User: The target is a cupin domain-containing protein from Paraburkholderia, possibly just one domain of it: MQLLSMTPRIFKSPQPADFSAFSPVPQPVGQPVTQTRSTSESVPAPGMQVGIWEATPGVWHRQVTKREYSYFIEGHCFFTPYDGEPIEIKAGDSVFFPENSLGIWDIREVTRKAYLIMD
The starting nanobody is: EVQLVESGGGLVEAGGSLRLSCVASGLRSSDATLAWFRQVPGQEREFVSHILLRDDSTYYADSVKGRFTISRDNAKNAMYLQMNELKPDDTAVYYCAAIVPVDDEGYYDDVLIFWGQGTQVTVSS

Folding the sequences together gives this model.
Amino acid sequence: MQLLSMTPRIFKSPQPADFSAFSPVPQPVGQPVTQTRSTSESVPAPGMQVGIWEATPGVWHRQVTKREYSYFIEGHCFFTPYDGEPIEIKAGDSVFFPENSLGIWDIREVTRKAYLIMD
Amino acid sequence: EVQLVESGGGLVEAGGSLRLSCVASGLRSSDATLAWFRQVPGQEREFVSHILLRDDSTYYADSVKGRFTISRDNAKNAMYLQMNELKPDDTAVYYCAAIVPVDDEGYYDDVLIFWGQGTQVTVSS
Repeated sequence: MQLLSMTPRIFKSPQPADFSAFSPVPQPVGQPVTQTRSTSESVPAPGMQVGIWEATPGVWHRQVTKREYSYFIEGHCFFTPYDGEPIEIKAGDSVFFPENSLGIWDIREVTRKAYLIMD
Repeated sequence: EVQLVESGGGLVEAGGSLRLSCVASGLRSSDATLAWFRQVPGQEREFVSHILLRDDSTYYADSVKGRFTISRDNAKNAMYLQMNELKPDDTAVYYCAAIVPVDDEGYYDDVLIFWGQGTQVTVSS
């Protein structure tokens, strides 16, 4: 293993050009229609992904397929597991999503999070 | 194309049982989830139960735990909902659903939800 592969990697605060284009969620629930965009960074670990995700207000169904830890940088939203109560999330909160979490996102204010996905 | 066809609804007295069936065709992802939802007129669809195709893990809404059982038969591309100890509050149109990840790489996924046309379950008191 080379020493350079063990060097910490900094991810600077993203500029607009670092994000993908906004895309509408595929099956929104009513209006407004949530748009999402993200950065995506390669890391030298199979099955791991890090990035910044951003969503505009709206409601839609979502599956969190892989285990995910997310820190919410800004915004206000709810995630309601199909088999549970709504989880209110505000800026400064962190959430761990177990593998195959299914539910409904309800984005009340433009929301941005830093995420780590673990396979 | 994913297609879902429900059957097995009907009229039953309180305390009775029904078994709903859903035949799913065109479903190609092993990461998909099959689910039952129900809807009373004027209300939003309510989650009832789902089963993950990857490992057959099952989940139930609290209102049906212990009374309803979800299962599937791979050979027939079918999913079932066994409903026991039915109550008048279980009266609804029951929908089969397939919840399919847009991206199989397992990260940051949106889903597409495919719905059946529904089957009426009516529980008389």
Where do they meet?

Expert: The site includes the target's strand residues W53, W60 to Q63, N100, L102 and K113, and loop residues P26, Q27, T65, Y82 and D83. The nanobody uses mainly CDR3, helped by its other CDRs and framework. Numbering is sequential along each chain, with no antibody scheme. These structures and binding effects are model predictions, so experiments could give different answers.

User: What does D110→G do in the nanobody's CDR3?

Expert: Predicted affinity increases, and this variant becomes the baseline. Aspartate lies against target P26 and hydrogen-bonds to W60, whereas glycine only grazes them. Nanobody V102 now reaches P26. Removing the side chain may let the loop settle more comfortably.

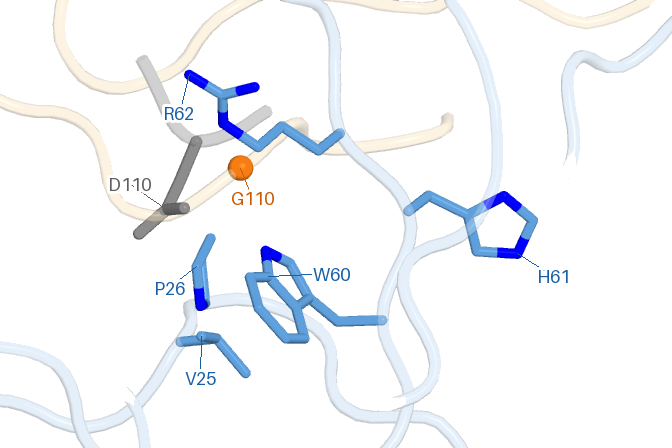
D110→G near target P26 and W60, with the old side chain gray, the new one orange and target residues blue. Only one of the repeated predictions is pictured each time, with dashes for its possible hydrogen bonds; only those that persist from model to model count as bonds in the text.

User: And Y59→K/Y108→G?

Expert: This is a better predicted binder, so both mutations are kept. In CDR2, lysine forms a salt bridge with target D83, which tyrosine hardly reaches. In CDR3, G108 gives up tyrosine's packing on target R62 but hydrogen-bonds to it through the backbone. The charge pairing plausibly helps, though neither mutation is tested alone.

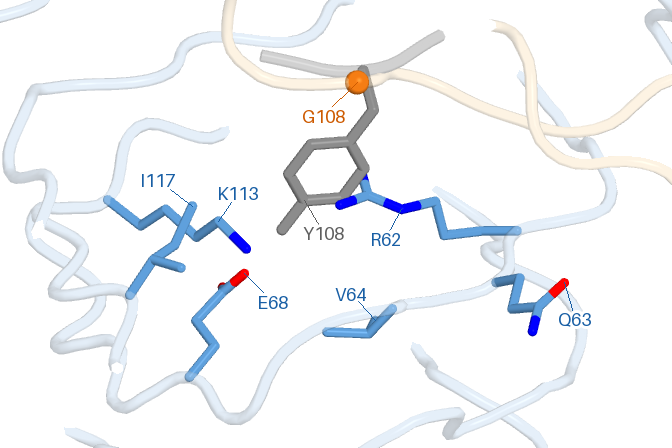
Y108→G with target R62, E68 and K113.

User: What about G110→S/I113→R?

Expert: Predicted affinity decreases. Serine restores contact with target P26 and the hydrogen bond to W60. Arginine, also in CDR3, keeps isoleucine's contacts with target Q27 and H61 and adds a hydrogen bond to H61. However, nanobody G108 loses its bond to target R62, so the larger side chains may displace the loop.

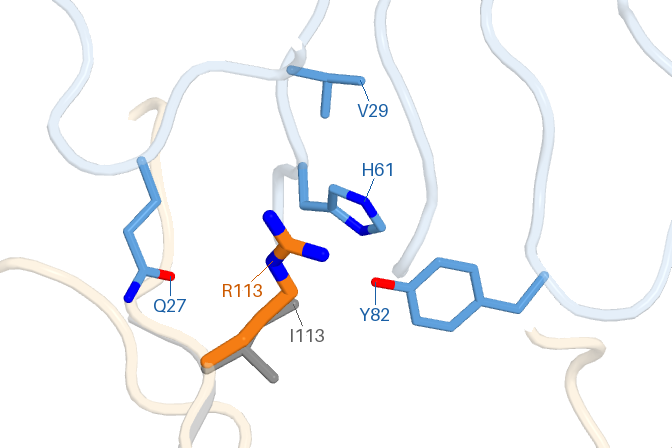
I113→R with target Q27, H61 and Y82.

User: How does D31→Y in CDR1 fare?

Expert: Predicted affinity is about the same, and the baseline stands. Aspartate only brushes target Q63. Y31 bonds to it through the backbone, rests on T65 and hydrogen-bonds to K66. Meanwhile, nanobody Y107 shifts away from target W53, R62 and E68, perhaps cancelling the gain.

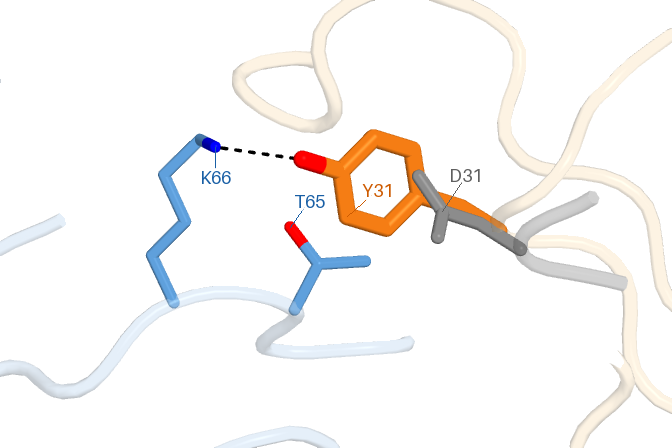
D31→Y with target T65 and K66.

User: Does R54→T/D109→E matter?

Expert: It makes little difference to predicted affinity and is not kept. Threonine in CDR2 loses arginine's salt bridge with target E99. The longer glutamate in CDR3 trades hydrogen bonds with target T36, W53 and W60 for a bond to T65. Either the lost contacts are dispensable or the effects offset each other.

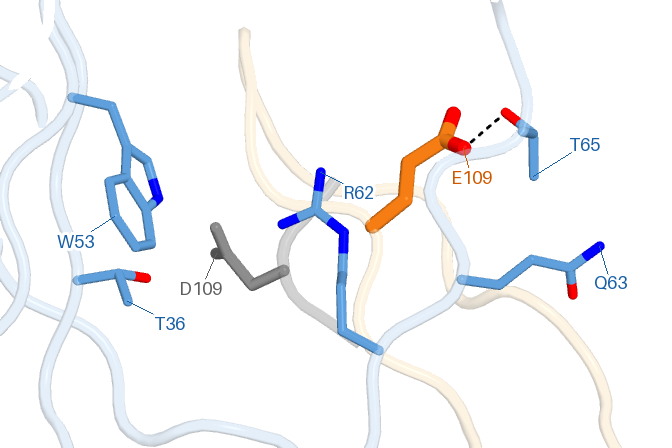
D109→E with target T36, W53 and T65.

User: What happens with L112→D in CDR3?

Expert: Predicted affinity decreases sharply. Leucine lies against target Q27, while aspartate scarcely meets it, and neighbouring nanobody I113 loses its backbone hydrogen bond to Q27. A short, charged side chain probably cannot hold this stretch against the target's loop.

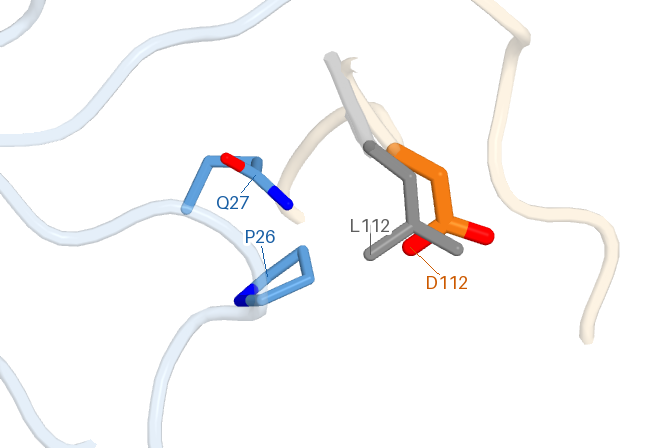
L112→D with target P26 and Q27.

User: And H50→V/I113→L?

Expert: Predicted binding is essentially unchanged, so the baseline stays. Valine in CDR2 makes firmer contact with target L102 than histidine does, though nanobody K59 loses its salt bridge. Leucine preserves isoleucine's backbone bond to target Q27 and its packing on H61, as suits a similar aliphatic side chain.

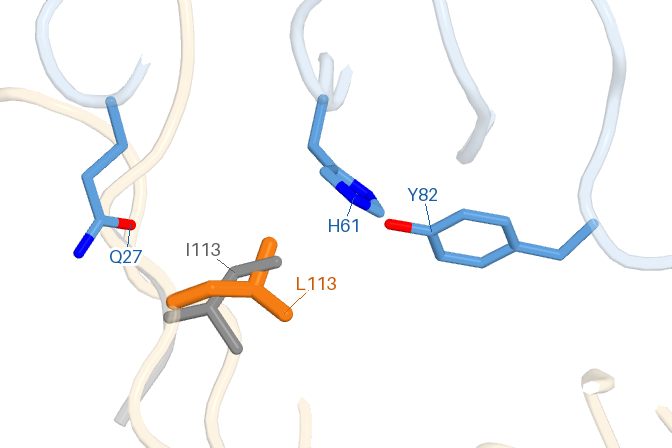
I113→L with target Q27, H61 and Y82.

User: What about I113→H?

Expert: That is a much poorer predicted binder. Histidine retains the contacts with target Q27 and H61 and even adds a hydrogen bond to Y82, so the contacts do not explain the drop. Possibly a polar ring is costly to bury here.

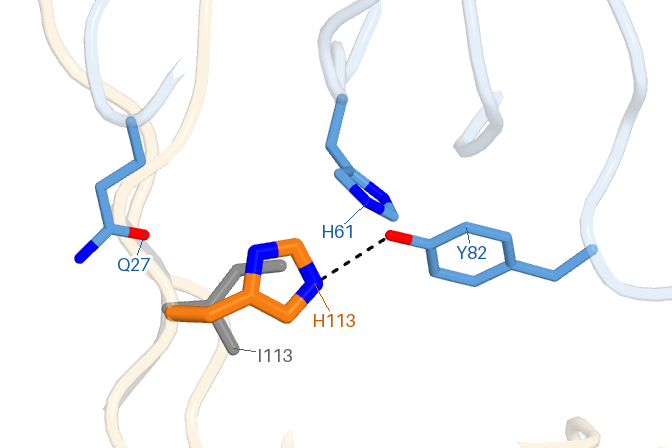
I113→H with target Q27, H61 and Y82.

User: What comes of L52→M/R54→K in CDR2?

Expert: Predicted affinity increases, making this the new baseline. Methionine sits against target N100 as leucine does, and lysine preserves arginine's salt bridge with E99. Nanobody P101 gains contact with target T65, but it also does so in variants that bring no improvement. The cause, and each mutation's share, remain unclear.

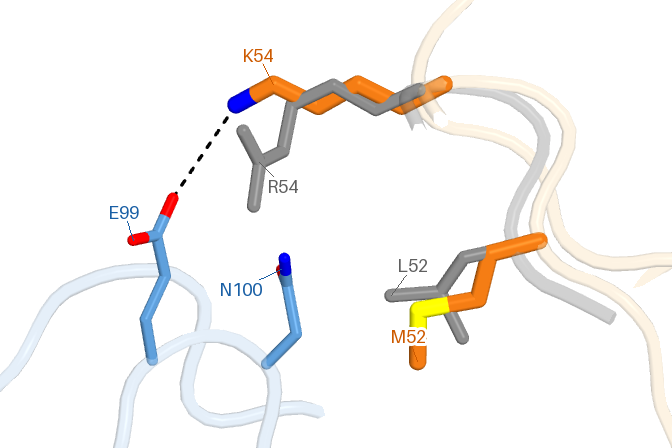
L52→M/R54→K with target E99 and N100.

User: And M52→Q/L112→Y?

Expert: The pair gives a poorer predicted binder. Glutamine stays against target N100, but tyrosine leaves leucine's place on Q27 for P26. That shift is a plausible cause, although the mutations come together.

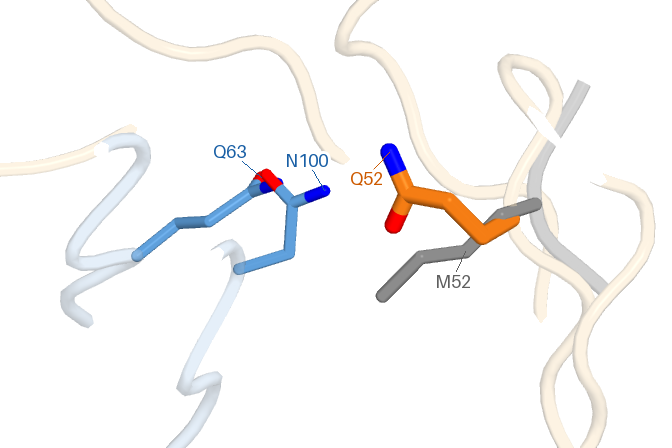
M52→Q with target Q63 and N100.

User: How does D31→Y do on this baseline?

Expert: Predicted affinity again holds level, and it is not kept. Y31 gains a backbone bond to target Q63 and contact with T65, while nanobody Y107 lets go of target W53 and R62. The two tyrosines seem to trade off.

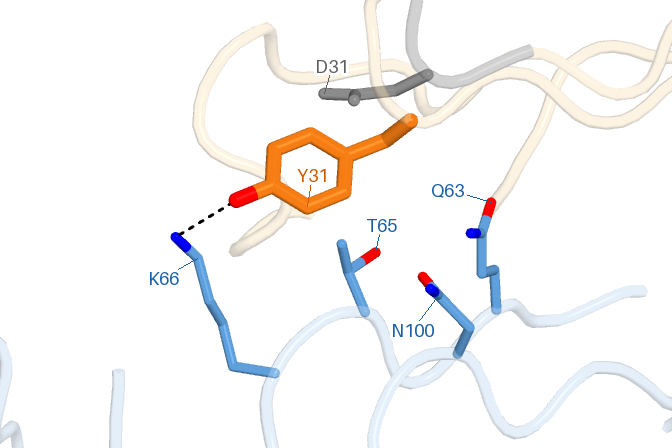
D31→Y with target Q63, T65 and K66.

User: What about Y107→L/G110→L in CDR3?

Expert: Predicted affinity decreases. Y107 nestles among target W53, Y115 and I117 and hydrogen-bonds to R62, E68 and K113. Leucine cannot make those side-chain bonds and rests only on S38 and Y115. L110 adds packing on target V25, P26 and W60, but nanobody V102 loses P26, and D109 comes near the like-charged target E68. Either mutation could be responsible.

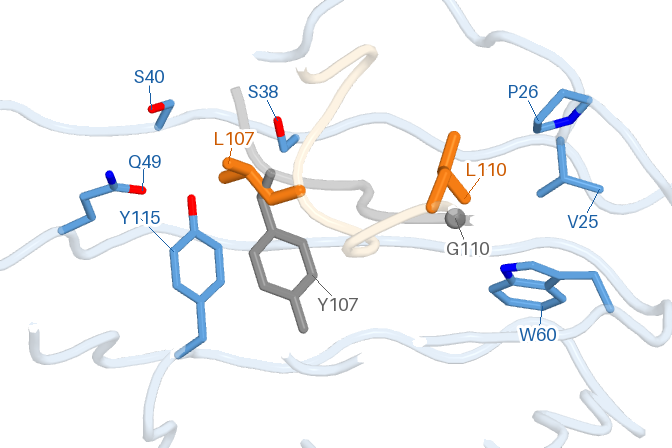
Y107→L/G110→L with target P26, S38, W60 and Y115.

User: And D31→Y/M52→Q?

Expert: There is no real change in predicted affinity, so neither is kept. Y31 spreads over target T65, K66, E99 and N100, and glutamine adds hydrogen bonds to N100 that methionine lacks. Once more, nanobody Y107 loses target W53 and R62. Since Q52 is tolerated here, L112→Y looks the likelier liability in their earlier pairing.

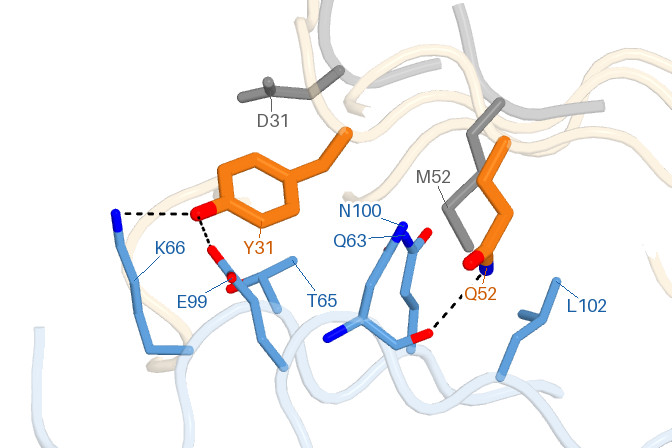
D31→Y/M52→Q with target Q63, T65, E99 and N100.

User: What does V111→A/L112→Y do?

Expert: It makes a far poorer predicted binder. Alanine forms a backbone hydrogen bond with target H61 but gives up valine's packing on H61 and Q63. Tyrosine again moves from target Q27 to P26. Disturbing adjacent hydrophobic contacts probably loosens this end of CDR3.

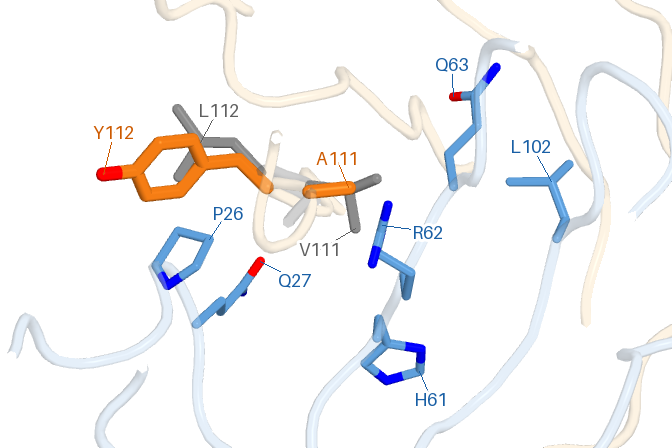
V111→A/L112→Y with target P26, Q27, H61 and Q63.

User: And I113→H on the current baseline?

Expert: Predicted affinity decreases steeply here too. Histidine keeps isoleucine's contacts and bonds to target Y82, while nanobody P101 slips off target T65. The repeated result suggests that this hydrogen bond cannot replace an aliphatic side chain.

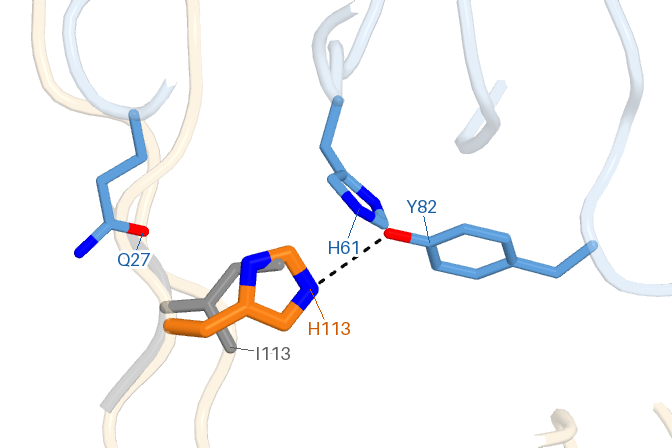
I113→H with target Q27, H61 and Y82.

User: Which design is best overall?

Expert: The one carrying L52→M/R54→K/Y59→K/Y108→G/D110→G. It is a far better predicted binder than the start, with moderate confidence in the modelled interface.
Its sequence is: EVQLVESGGGLVEAGGSLRLSCVASGLRSSDATLAWFRQVPGQEREFVSHIMLKDDSTKYADSVKGRFTISRDNAKNAMYLQMNELKPDDTAVYYCAAIVPVDDEGYGDGVLIFWGQGTQVTVSS

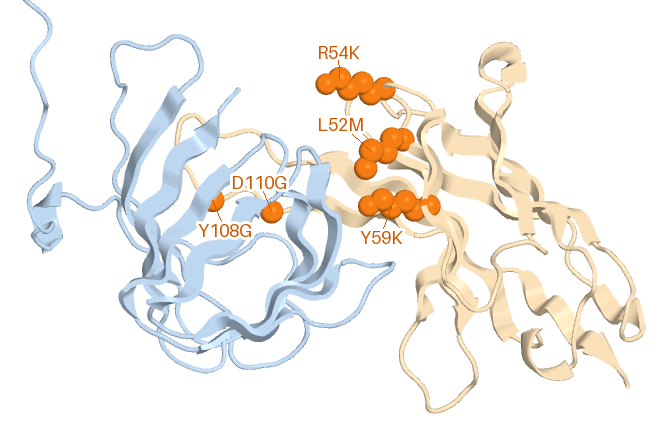
The final complex, with the target pale blue, the nanobody pale orange and side chains that differ from the start as orange spheres.

User: So what does this target want from a binder?

Expert: The predictions favor aliphatic side chains at nanobody positions 111 to 113, against target Q27, H61 and Q63, with the backbone of 113 bonded to Q27. They favor glycine at 110 and, on evidence from paired mutations, glycine at 108 and tyrosine at 107, whose ring and hydroxyl suit the mixed aromatic and charged patch around target W53, R62, E68 and K113.

In CDR2, the favored design sets methionine at 52 against target N100, and lysines at 54 and 59 opposite E99 and D83, though neither salt bridge is shown to be essential. Framework F37 and F47 cover target Y82 in both the starting and final designs.

The clearest things to avoid are aspartate at 112 and histidine at 113. Tyrosine at 112, arginine at 113 and alanine at 111 are also suspect. Extra contacts alone, such as those of nanobody Y31, need not raise predicted affinity.